# Editing a minibinder against a Kandleria cAMP-binding domain

Target sequence: MIRIPDQYFKDFMSIGSQRVYKSSETIFHQADEADGVYLILSGRVRVFFVSTDGKELTFEVLKKGRIFGDHSFIDHAIRNVTIQAITDVTLVECSISKLTPLLHESEELMTLMFQHLSETSEHLMHQINRLVYYNSYQKVADLILMSSRYNTLSYSQQDIADCLGMNRVTVARVIQLLKKKRLIETGYGFIRILDRKKLKQFREEAKTIKKGEMKN

Starting binder: LEPYLKELEDIKDTLLFFKNNGFPKDIVDRLLDKVSDSIDYIEELIEYRNNKKDSDDDDDDDDDDD

The two are predicted to dock like this:
Amino acid sequence: MIRIPDQYFKDFMSIGSQRVYKSSETIFHQADEADGVYLILSGRVRVFFVSTDGKELTFEVLKKGRIFGDHSFIDHAIRNVTIQAITDVTLVECSISKLTPLLHESEELMTLMFQHLSETSEHLMHQINRLVYYNSYQKVADLILMSSRYNTLSYSQQDIADCLGMNRVTVARVIQLLKKKRLIETGYGFIRILDRKKLKQFREEAKTIKKGEMKN
Amino acid sequence: LEPYLKELEDIKDTLLFFKNNGFPKDIVDRLLDKVSDSIDYIEELIEYRNNKKDSDDDDDDDDDDD
Repeated sequence: MIRIPDQYFKDFMSIGSQRVYKSSETIFHQADEADGVYLILSGRVRVFFVSTDGKELTFEVLKKGRIFGDHSFIDHAIRNVTIQAITDVTLVECSISKLTPLLHESEELMTLMFQHLSETSEHLMHQINRLVYYNSYQKVADLILMSSRYNTLSYSQQDIADCLGMNRVTVARVIQLLKKKRLIETGYGFIRILDRKKLKQFREEAKTIKKGEMKN
Repeated sequence: LEPYLKELEDIKDTLLFFKNNGFPKDIVDRLLDKVSDSIDYIEELIEYRNNKKDSDDDDDDDDDDD
């Protein structure tokens, strides 16, 4: 996923307001009126939807250099997700009226913003495909393949369970299988891919293990 | 699926804002086409699931409430 390079952080700070949140604090809720776009300077946030029965669907965990809340460009837009700090977080909140001129003045920032929108849409499509077509083995393998950077995914097993809407015990079981096949290794708070090609092949082979309930 | 559709629609609306506010039309239109295709895909999946639910009665109840 694209991130804003550190050299542009001061440009955002010059037009916006720095905000600090403690772990577990909410930056904004679903159904709030949209009022700004945020850049993460430090820490991590969780992006999730809350259903009417209180179940949470985590879309992504965002970290330093990531942008969120960009649908605020639309007048009277309503937030479709909740953003919650999962560590202590420092953000820059920018109004659309101040951000728009900055994007006009900097071709690189404009390009980064369009790349962000493009990658967000691709990420959503990957999540949809996992929801619709993938079994538990495929979901875990695909998340590791698609959300890793430099063959490393800095998610806990609980983070993986949240993002996939899966029971943590089931996630742990799949991870143990991937380790036994020497496709991944694990450490405290991370998963590393040992063989990307074989992990992709496992994803395809695992389809036949669970093929009985595709959209049915 | 409906929450994902809402997020894609927000991206589309953001791109429309950029198009109407003097950003490069060729880049914006290319992204709009991509996002619109994704929206169409999701709408078809939702419609297919709803029609299959009506005819087959073979779905996961909890997932359909979203």

The target is a Kandleria cAMP-binding domain of the kind found in CRP and the regulatory subunits of cAMP-dependent protein kinases. The site is mostly helical and largely hydrophobic, running from target Phe73 and Phe114 past Leu117 to Leu124 and Ile128, with Phe49 and Phe59 on nearby strands. The 66-residue binder lays two helices across it.

All structures and binding outcomes here are predicted by computation, and none is measured. Each design is made from the best one so far, called the parent.

## Design 1: aspartate 10 to alanine, phenylalanine 18 to asparagine

Binder Asp10 touches target His71 and hydrogen-bonds to Asn80, while binder Phe18 sits against Leu103, Met113, Phe114 and Leu117. With both replaced, predicted affinity falls sharply, and the binder cannot be placed reliably. Lost hydrogen bonding and lost hydrophobic burial could each contribute.

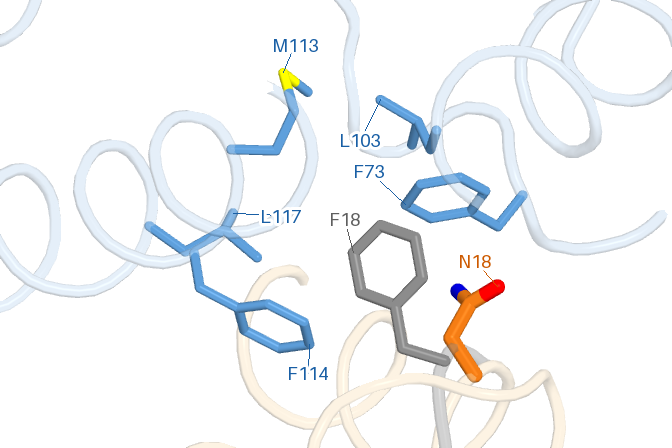
Phenylalanine 18 to asparagine, with the old side chain gray, the new one orange, and target residues including Phe73, Phe114 and Leu117 blue. These views use one predicted model apiece and draw its polar contacts as dashes; a bond that most other predictions lack is treated as absent in the text.

## Design 2: tyrosine 4 to aspartate

Early in the first helix, binder Tyr4 contacts target Leu57, Phe59, Leu124 and Ile128 and hydrogen-bonds to Gln127. The edit is computed to be unfavorable. No dependable pose emerges, perhaps because aspartate is too short to cover this surface or reach Gln127.

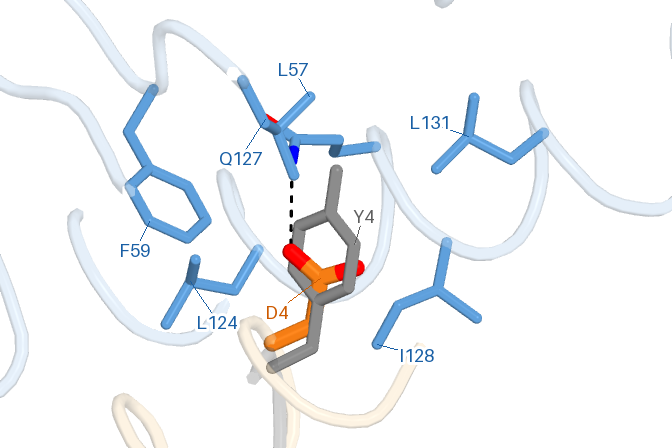
Tyrosine 4 to aspartate beside target Phe59, Leu124, Gln127 and Ile128.

## Design 3: asparagine 21 to threonine

Binder Asn21 ends the first helix and shares a backbone hydrogen bond with target His104. Predicted affinity is lower with threonine, and the pose becomes uncertain. A β-branched residue may suit this helix end poorly.

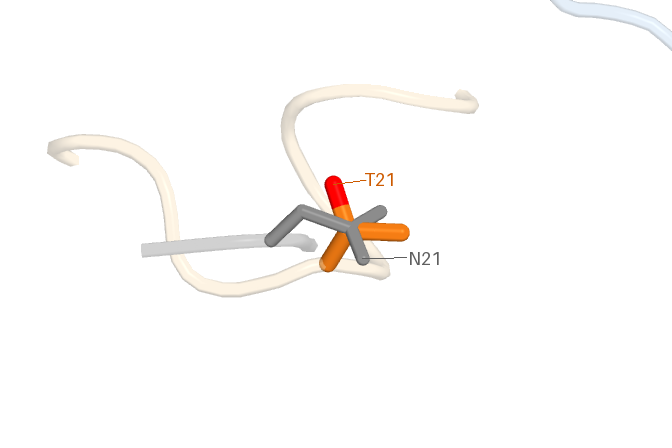
Asparagine 21 to threonine, with no target residue near enough to draw.

## Design 4: phenylalanine 17 to tryptophan

In the first helix, binder Phe17 rests against target Phe73 and Ile96. Predicted affinity rises, and this design becomes the parent. Tryptophan keeps those partners, reaches Ile74 and Thr100, and hydrogen-bonds to the Phe73 backbone. Elsewhere, binder Asp10 gains a hydrogen bond to target His71, while binder Lys6, Thr14 and Tyr41 lose theirs. The broader ring and its NH donor plausibly outweigh those losses.

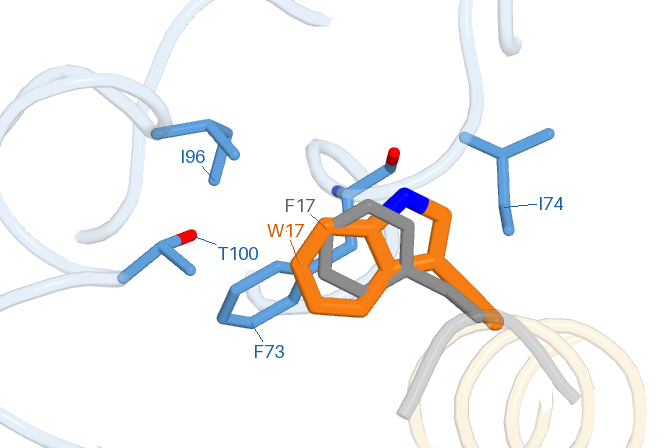
Phenylalanine 17 to tryptophan among target Phe73, Ile74, Ile96 and Thr100.

## Design 5: phenylalanine 18 to methionine

The parent's Phe18 lies among target Phe73, Leu103, Met113, Phe114 and Leu117. With methionine, predicted affinity falls. Contact with Leu103 and Met113 disappears, suggesting that a flexible chain fills this pocket less well than a ring.

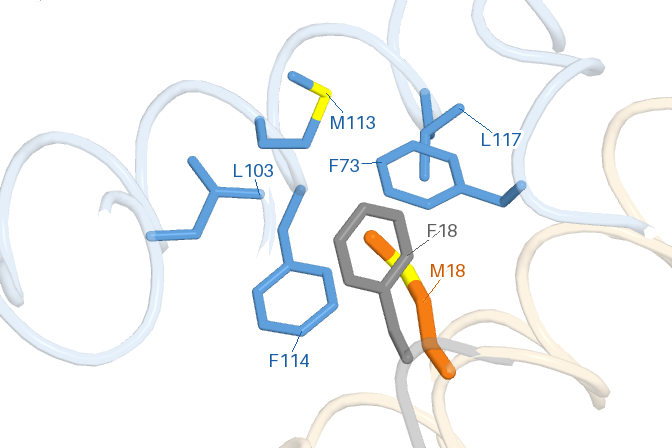
Phenylalanine 18 to methionine with target Phe73, Leu103, Met113, Phe114 and Leu117.

## Design 6: tyrosine 4 to glutamate, isoleucine 27 to alanine

Binder Tyr4 covers the patch around target Phe59 and Ile128, and binder Ile27, in the second helix, meets Phe114. Predicted affinity is about the same, so the parent stays. Glu4 touches target Phe49, Leu124 and Ile128 and hydrogen-bonds to Gln127, while Ala27 still reaches Phe114. Glutamate's length may let it compensate where aspartate cannot, though the paired edit leaves this uncertain.

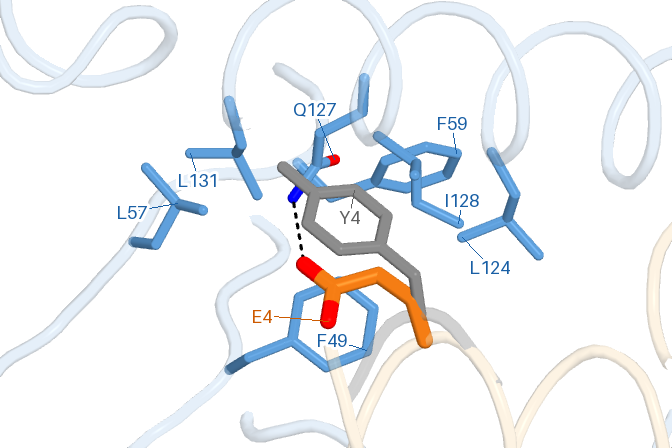
Tyrosine 4 to glutamate near target Phe49, Leu124, Gln127 and Ile128.

## Design 7: leucine 8 to phenylalanine

Binder Leu8 faces target Ser121 and Leu124 from the first helix. Phenylalanine is computed to be unfavorable. The ring adds contact with target Met125, but binder Ser38 loses its own, so the bulk may crowd the second helix.

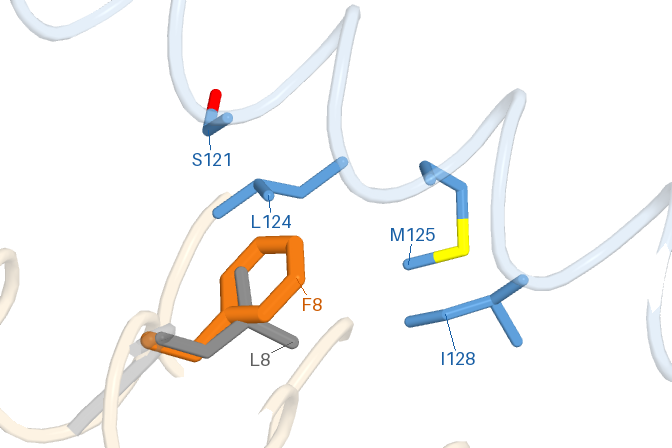
Leucine 8 to phenylalanine beside target Ser121, Leu124 and Met125.

## Design 8: glycine 22 to threonine

In the loop between the binder's helices, Gly22 only grazes target His104. Predicted affinity falls. Threonine is just as peripheral, so the contacts offer no explanation; the turn may need glycine's backbone freedom.

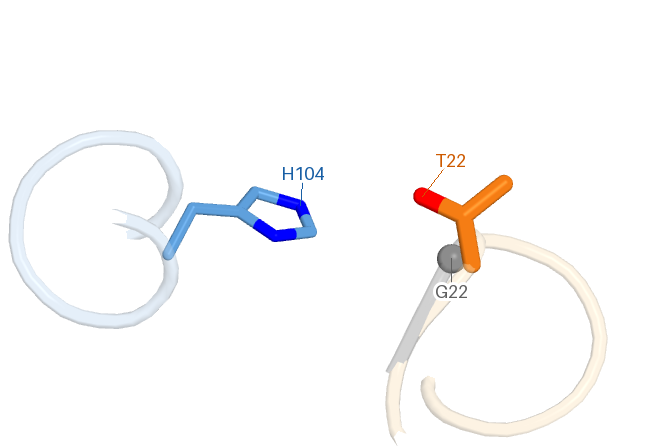
Glycine 22 to threonine near target His104.

## Design 9: proline 3 to phenylalanine, threonine 14 to isoleucine

Along the first helix, binder Pro3 touches target Phe49 and Leu57, and binder Thr14 touches Leu117. Predicted affinity is higher, and both edits carry forward. Phe3 meets target Phe49, Phe59 and Val81, while Ile14 adds Asp70, Phe73 and Ile74 to its Leu117 contact. Binder Glu7 also gains a hydrogen bond to target Asn80. Both edits probably bury more nonpolar surface, but their shares cannot be separated.

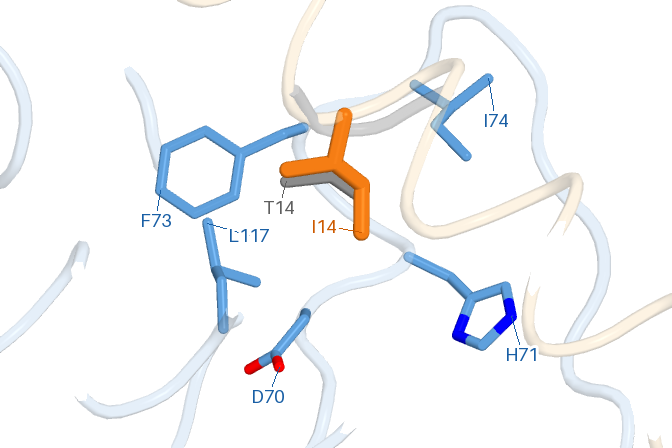
Threonine 14 to isoleucine among target Asp70, Phe73, Ile74 and Leu117.

## Design 10: lysine 6 to leucine, aspartate 62 to glutamate

Binder Lys6 leans on target Asn80, whereas Asp62, in the binder's tail, has no lasting partner. The pair is computed to be unfavorable. Neither new residue holds a target contact, and losing the one with polar Asn80 is a possible cause.

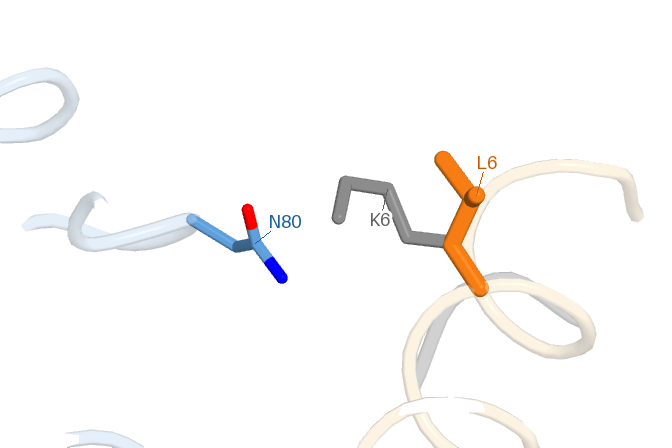
Lysine 6 to leucine near target Asn80.

## Design 11: phenylalanine 18 to leucine

Binder Phe18 now contacts target Phe73, Leu103, Phe114 and Leu117. Predicted affinity is much lower with leucine, which retains only Phe114. Hydrophobicity alone seems insufficient without the ring's reach and shape.

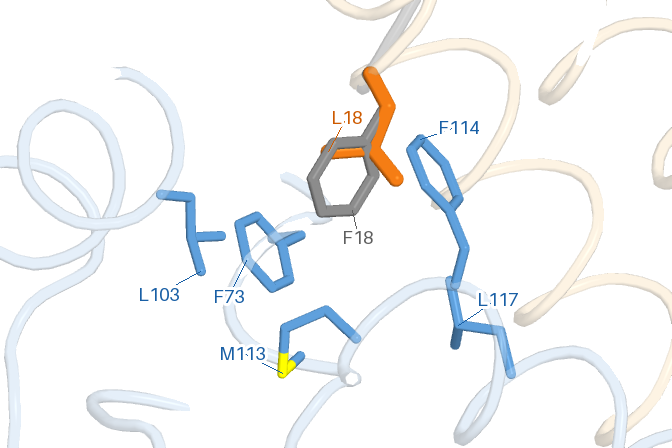
Phenylalanine 18 to leucine among target Phe73, Leu103, Phe114 and Leu117.

## Design 12: leucine 1 to lysine, aspartate 13 to valine

The binder's N-terminal Leu1 brushes target Ile128, Leu131 and Val132, and its Asp13 touches Ile74. Predicted affinity falls. Lys1 lies against Ile128 and Val13 keeps Ile74, so the contacts give no clear cause. A charge beside nonpolar residues or valine's weak helix preference could be responsible.

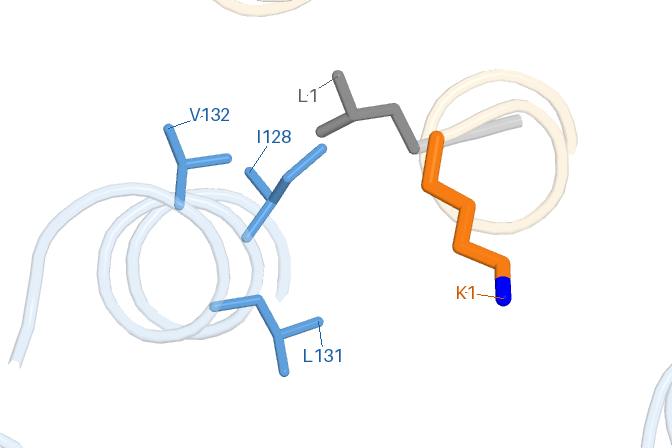
Leucine 1 to lysine beside target Ile128, Leu131 and Val132.

## Design 13: tyrosine 4 to leucine

The parent's Tyr4 spans target Phe59, Leu124, Gln127 and Ile128. Leucine lowers predicted affinity. It keeps all but Leu124, and probably falls short through having less reach and no polar tip.

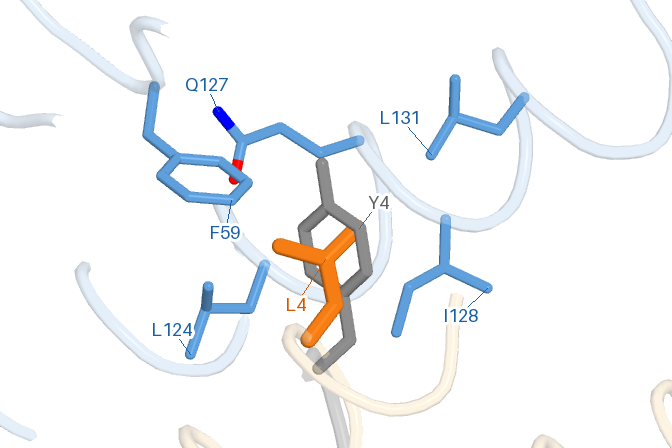
Tyrosine 4 to leucine with target Phe59, Leu124, Gln127 and Ile128.

## Design 14: tyrosine 4 to arginine, valine 35 to tyrosine

Binder Tyr4 sits by target Phe59 and Ile128, while Val35, in the binder's second helix, skims Ser121. Predicted affinity falls steeply, leaving no reliable pose. Either positive charge in a nonpolar patch or excess bulk at position 35 might be the cause.

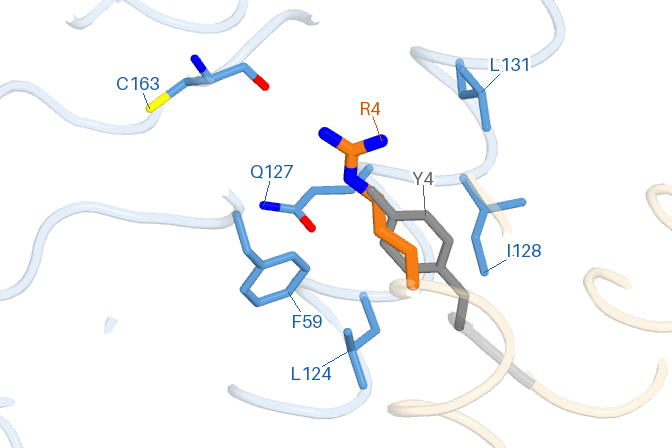
Tyrosine 4 to arginine, laid onto the parent's pose, near target Phe59, Leu124, Gln127 and Ile128.

## Design 15: valine 35 to leucine, tyrosine 41 to tryptophan

Binder Val35 makes glancing contact with target Ser121, and binder Tyr41 touches Met125 and hydrogen-bonds to Asn129. Together the edits are computed to be unfavorable. Leu35 gains nothing, and Trp41 keeps Met125 without the hydrogen bond. Binder Lys34 also loses its bond to target Ser118, so the cost may lie in polar contacts.

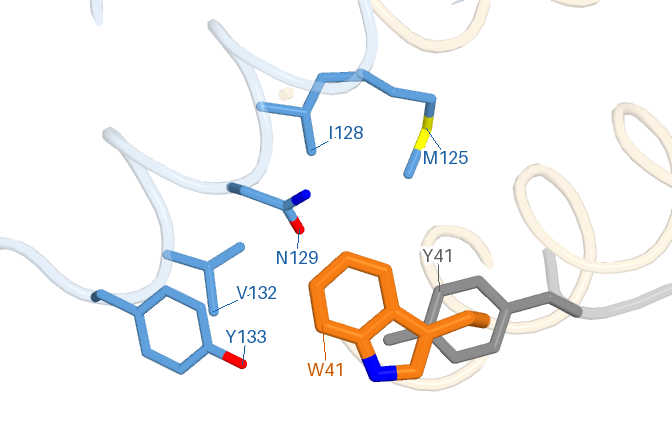
Tyrosine 41 to tryptophan beside target Met125, Asn129 and Tyr133.

## Design 16: leucine 8 to alanine, valine 35 to phenylalanine

Binder Leu8 contacts target Ser121 and Leu124, with binder Val35 at the edge of Ser121. Predicted affinity is far lower. Ala8 scarcely reaches Leu124, while Phe35 meets target Leu117 and Ser121. The ring may fail to fill the space leucine leaves, or may itself strain the fit.

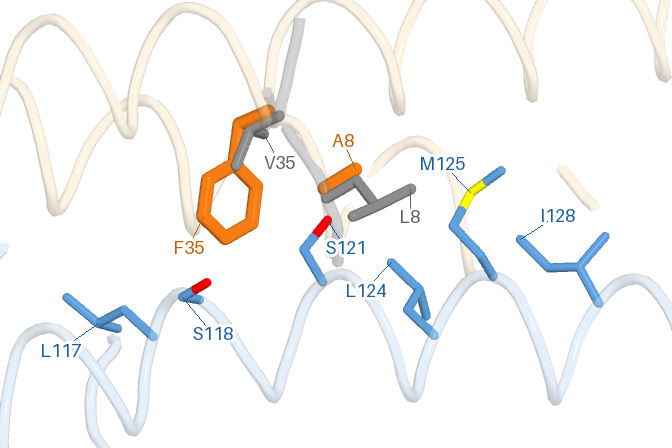
Leucine 8 to alanine and valine 35 to phenylalanine near target Leu117, Ser121 and Leu124.

## Design 17: aspartate 64 to phenylalanine

Asp64, in the binder's acidic tail, has no persistent target contact. Predicted affinity is essentially unchanged, and the parent is kept. Phenylalanine finds no stable partner either, as expected of a mobile tail.

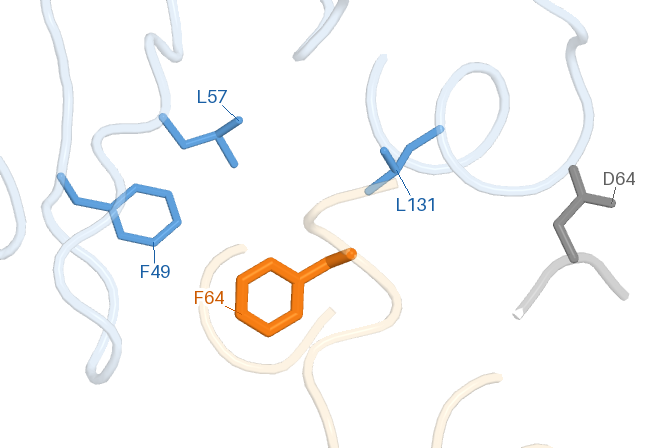
Aspartate 64 to phenylalanine, with the parent laid onto the new pose, near target Phe49, Leu57 and Leu131.

## Design 18: isoleucine 42 to threonine, aspartate 65 to leucine

Binder Ile42 meets target Ile128 from the second helix, and the tail's Asp65 has no regular partner. Predicted affinity rises, and both edits are kept. Thr42 still touches Ile128 and Leu65 remains unengaged, so the contacts do not explain the gain.

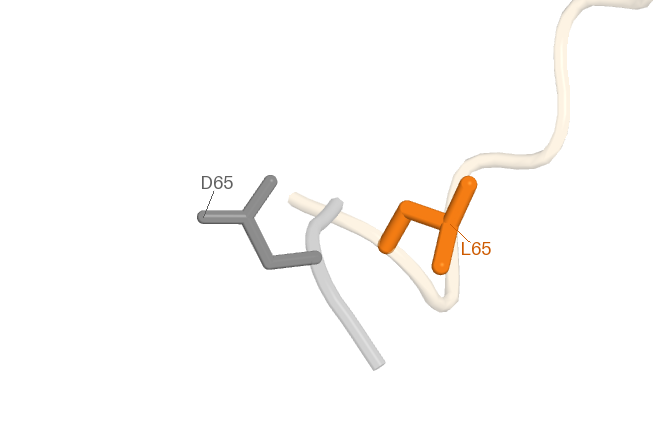
Aspartate 65 to leucine, with the parent laid onto the new pose and no target residue near enough to draw.

## The resulting binder

The best design overall is design 18: LEFYLKELEDIKDILLWFKNNGFPKDIVDRLLDKVSDSIDYTEELIEYRNNKKDSDDDDDDDDDLD

It carries Phe3, Ile14, Trp17, Thr42 and Leu65. Its predicted affinity is far higher than the starting binder's, and its interface is modelled with confidence.

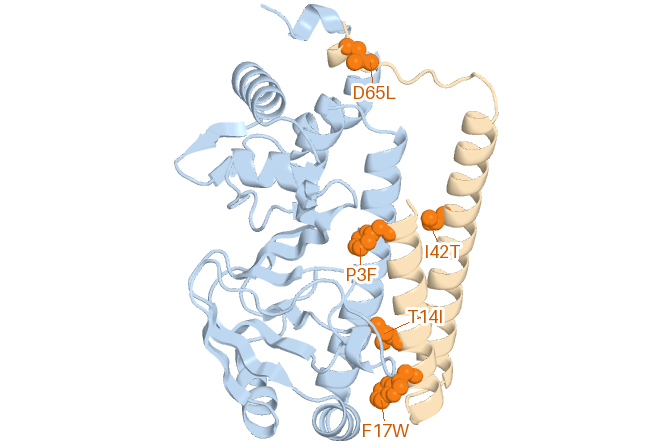
The final complex, with the target pale blue, the binder pale orange, and side chains that differ from the start as orange spheres.

## What the predictions favor

The predictions favor large hydrophobic side chains along the binder's first helix. The clearest cases are tryptophan at 17, against target Phe73 and Ile96, and phenylalanine at 18, in the pocket around target Leu103 and Phe114. Phenylalanine at 3 and isoleucine at 14 are favored as a pair. Position 8 suits leucine, and position 4 suits tyrosine, although glutamate is tolerated there in a paired edit.

Around this core, binder Phe23, Val28 and Leu31 cover target Phe114. Binder Glu7 and Asp10 hydrogen-bond to target Asn80, binder Lys34 pairs with target Ser118 and Glu122, and binder Tyr41 bonds to target Asn129, though none of these is tested alone.

The predictions disfavor nonaromatic replacements at binder position 18, aspartate or leucine at 4, phenylalanine at 8, and threonine at 21 or 22. Every design that enlarges binder Val35 also has lower predicted affinity, but each carries a second edit that could be responsible.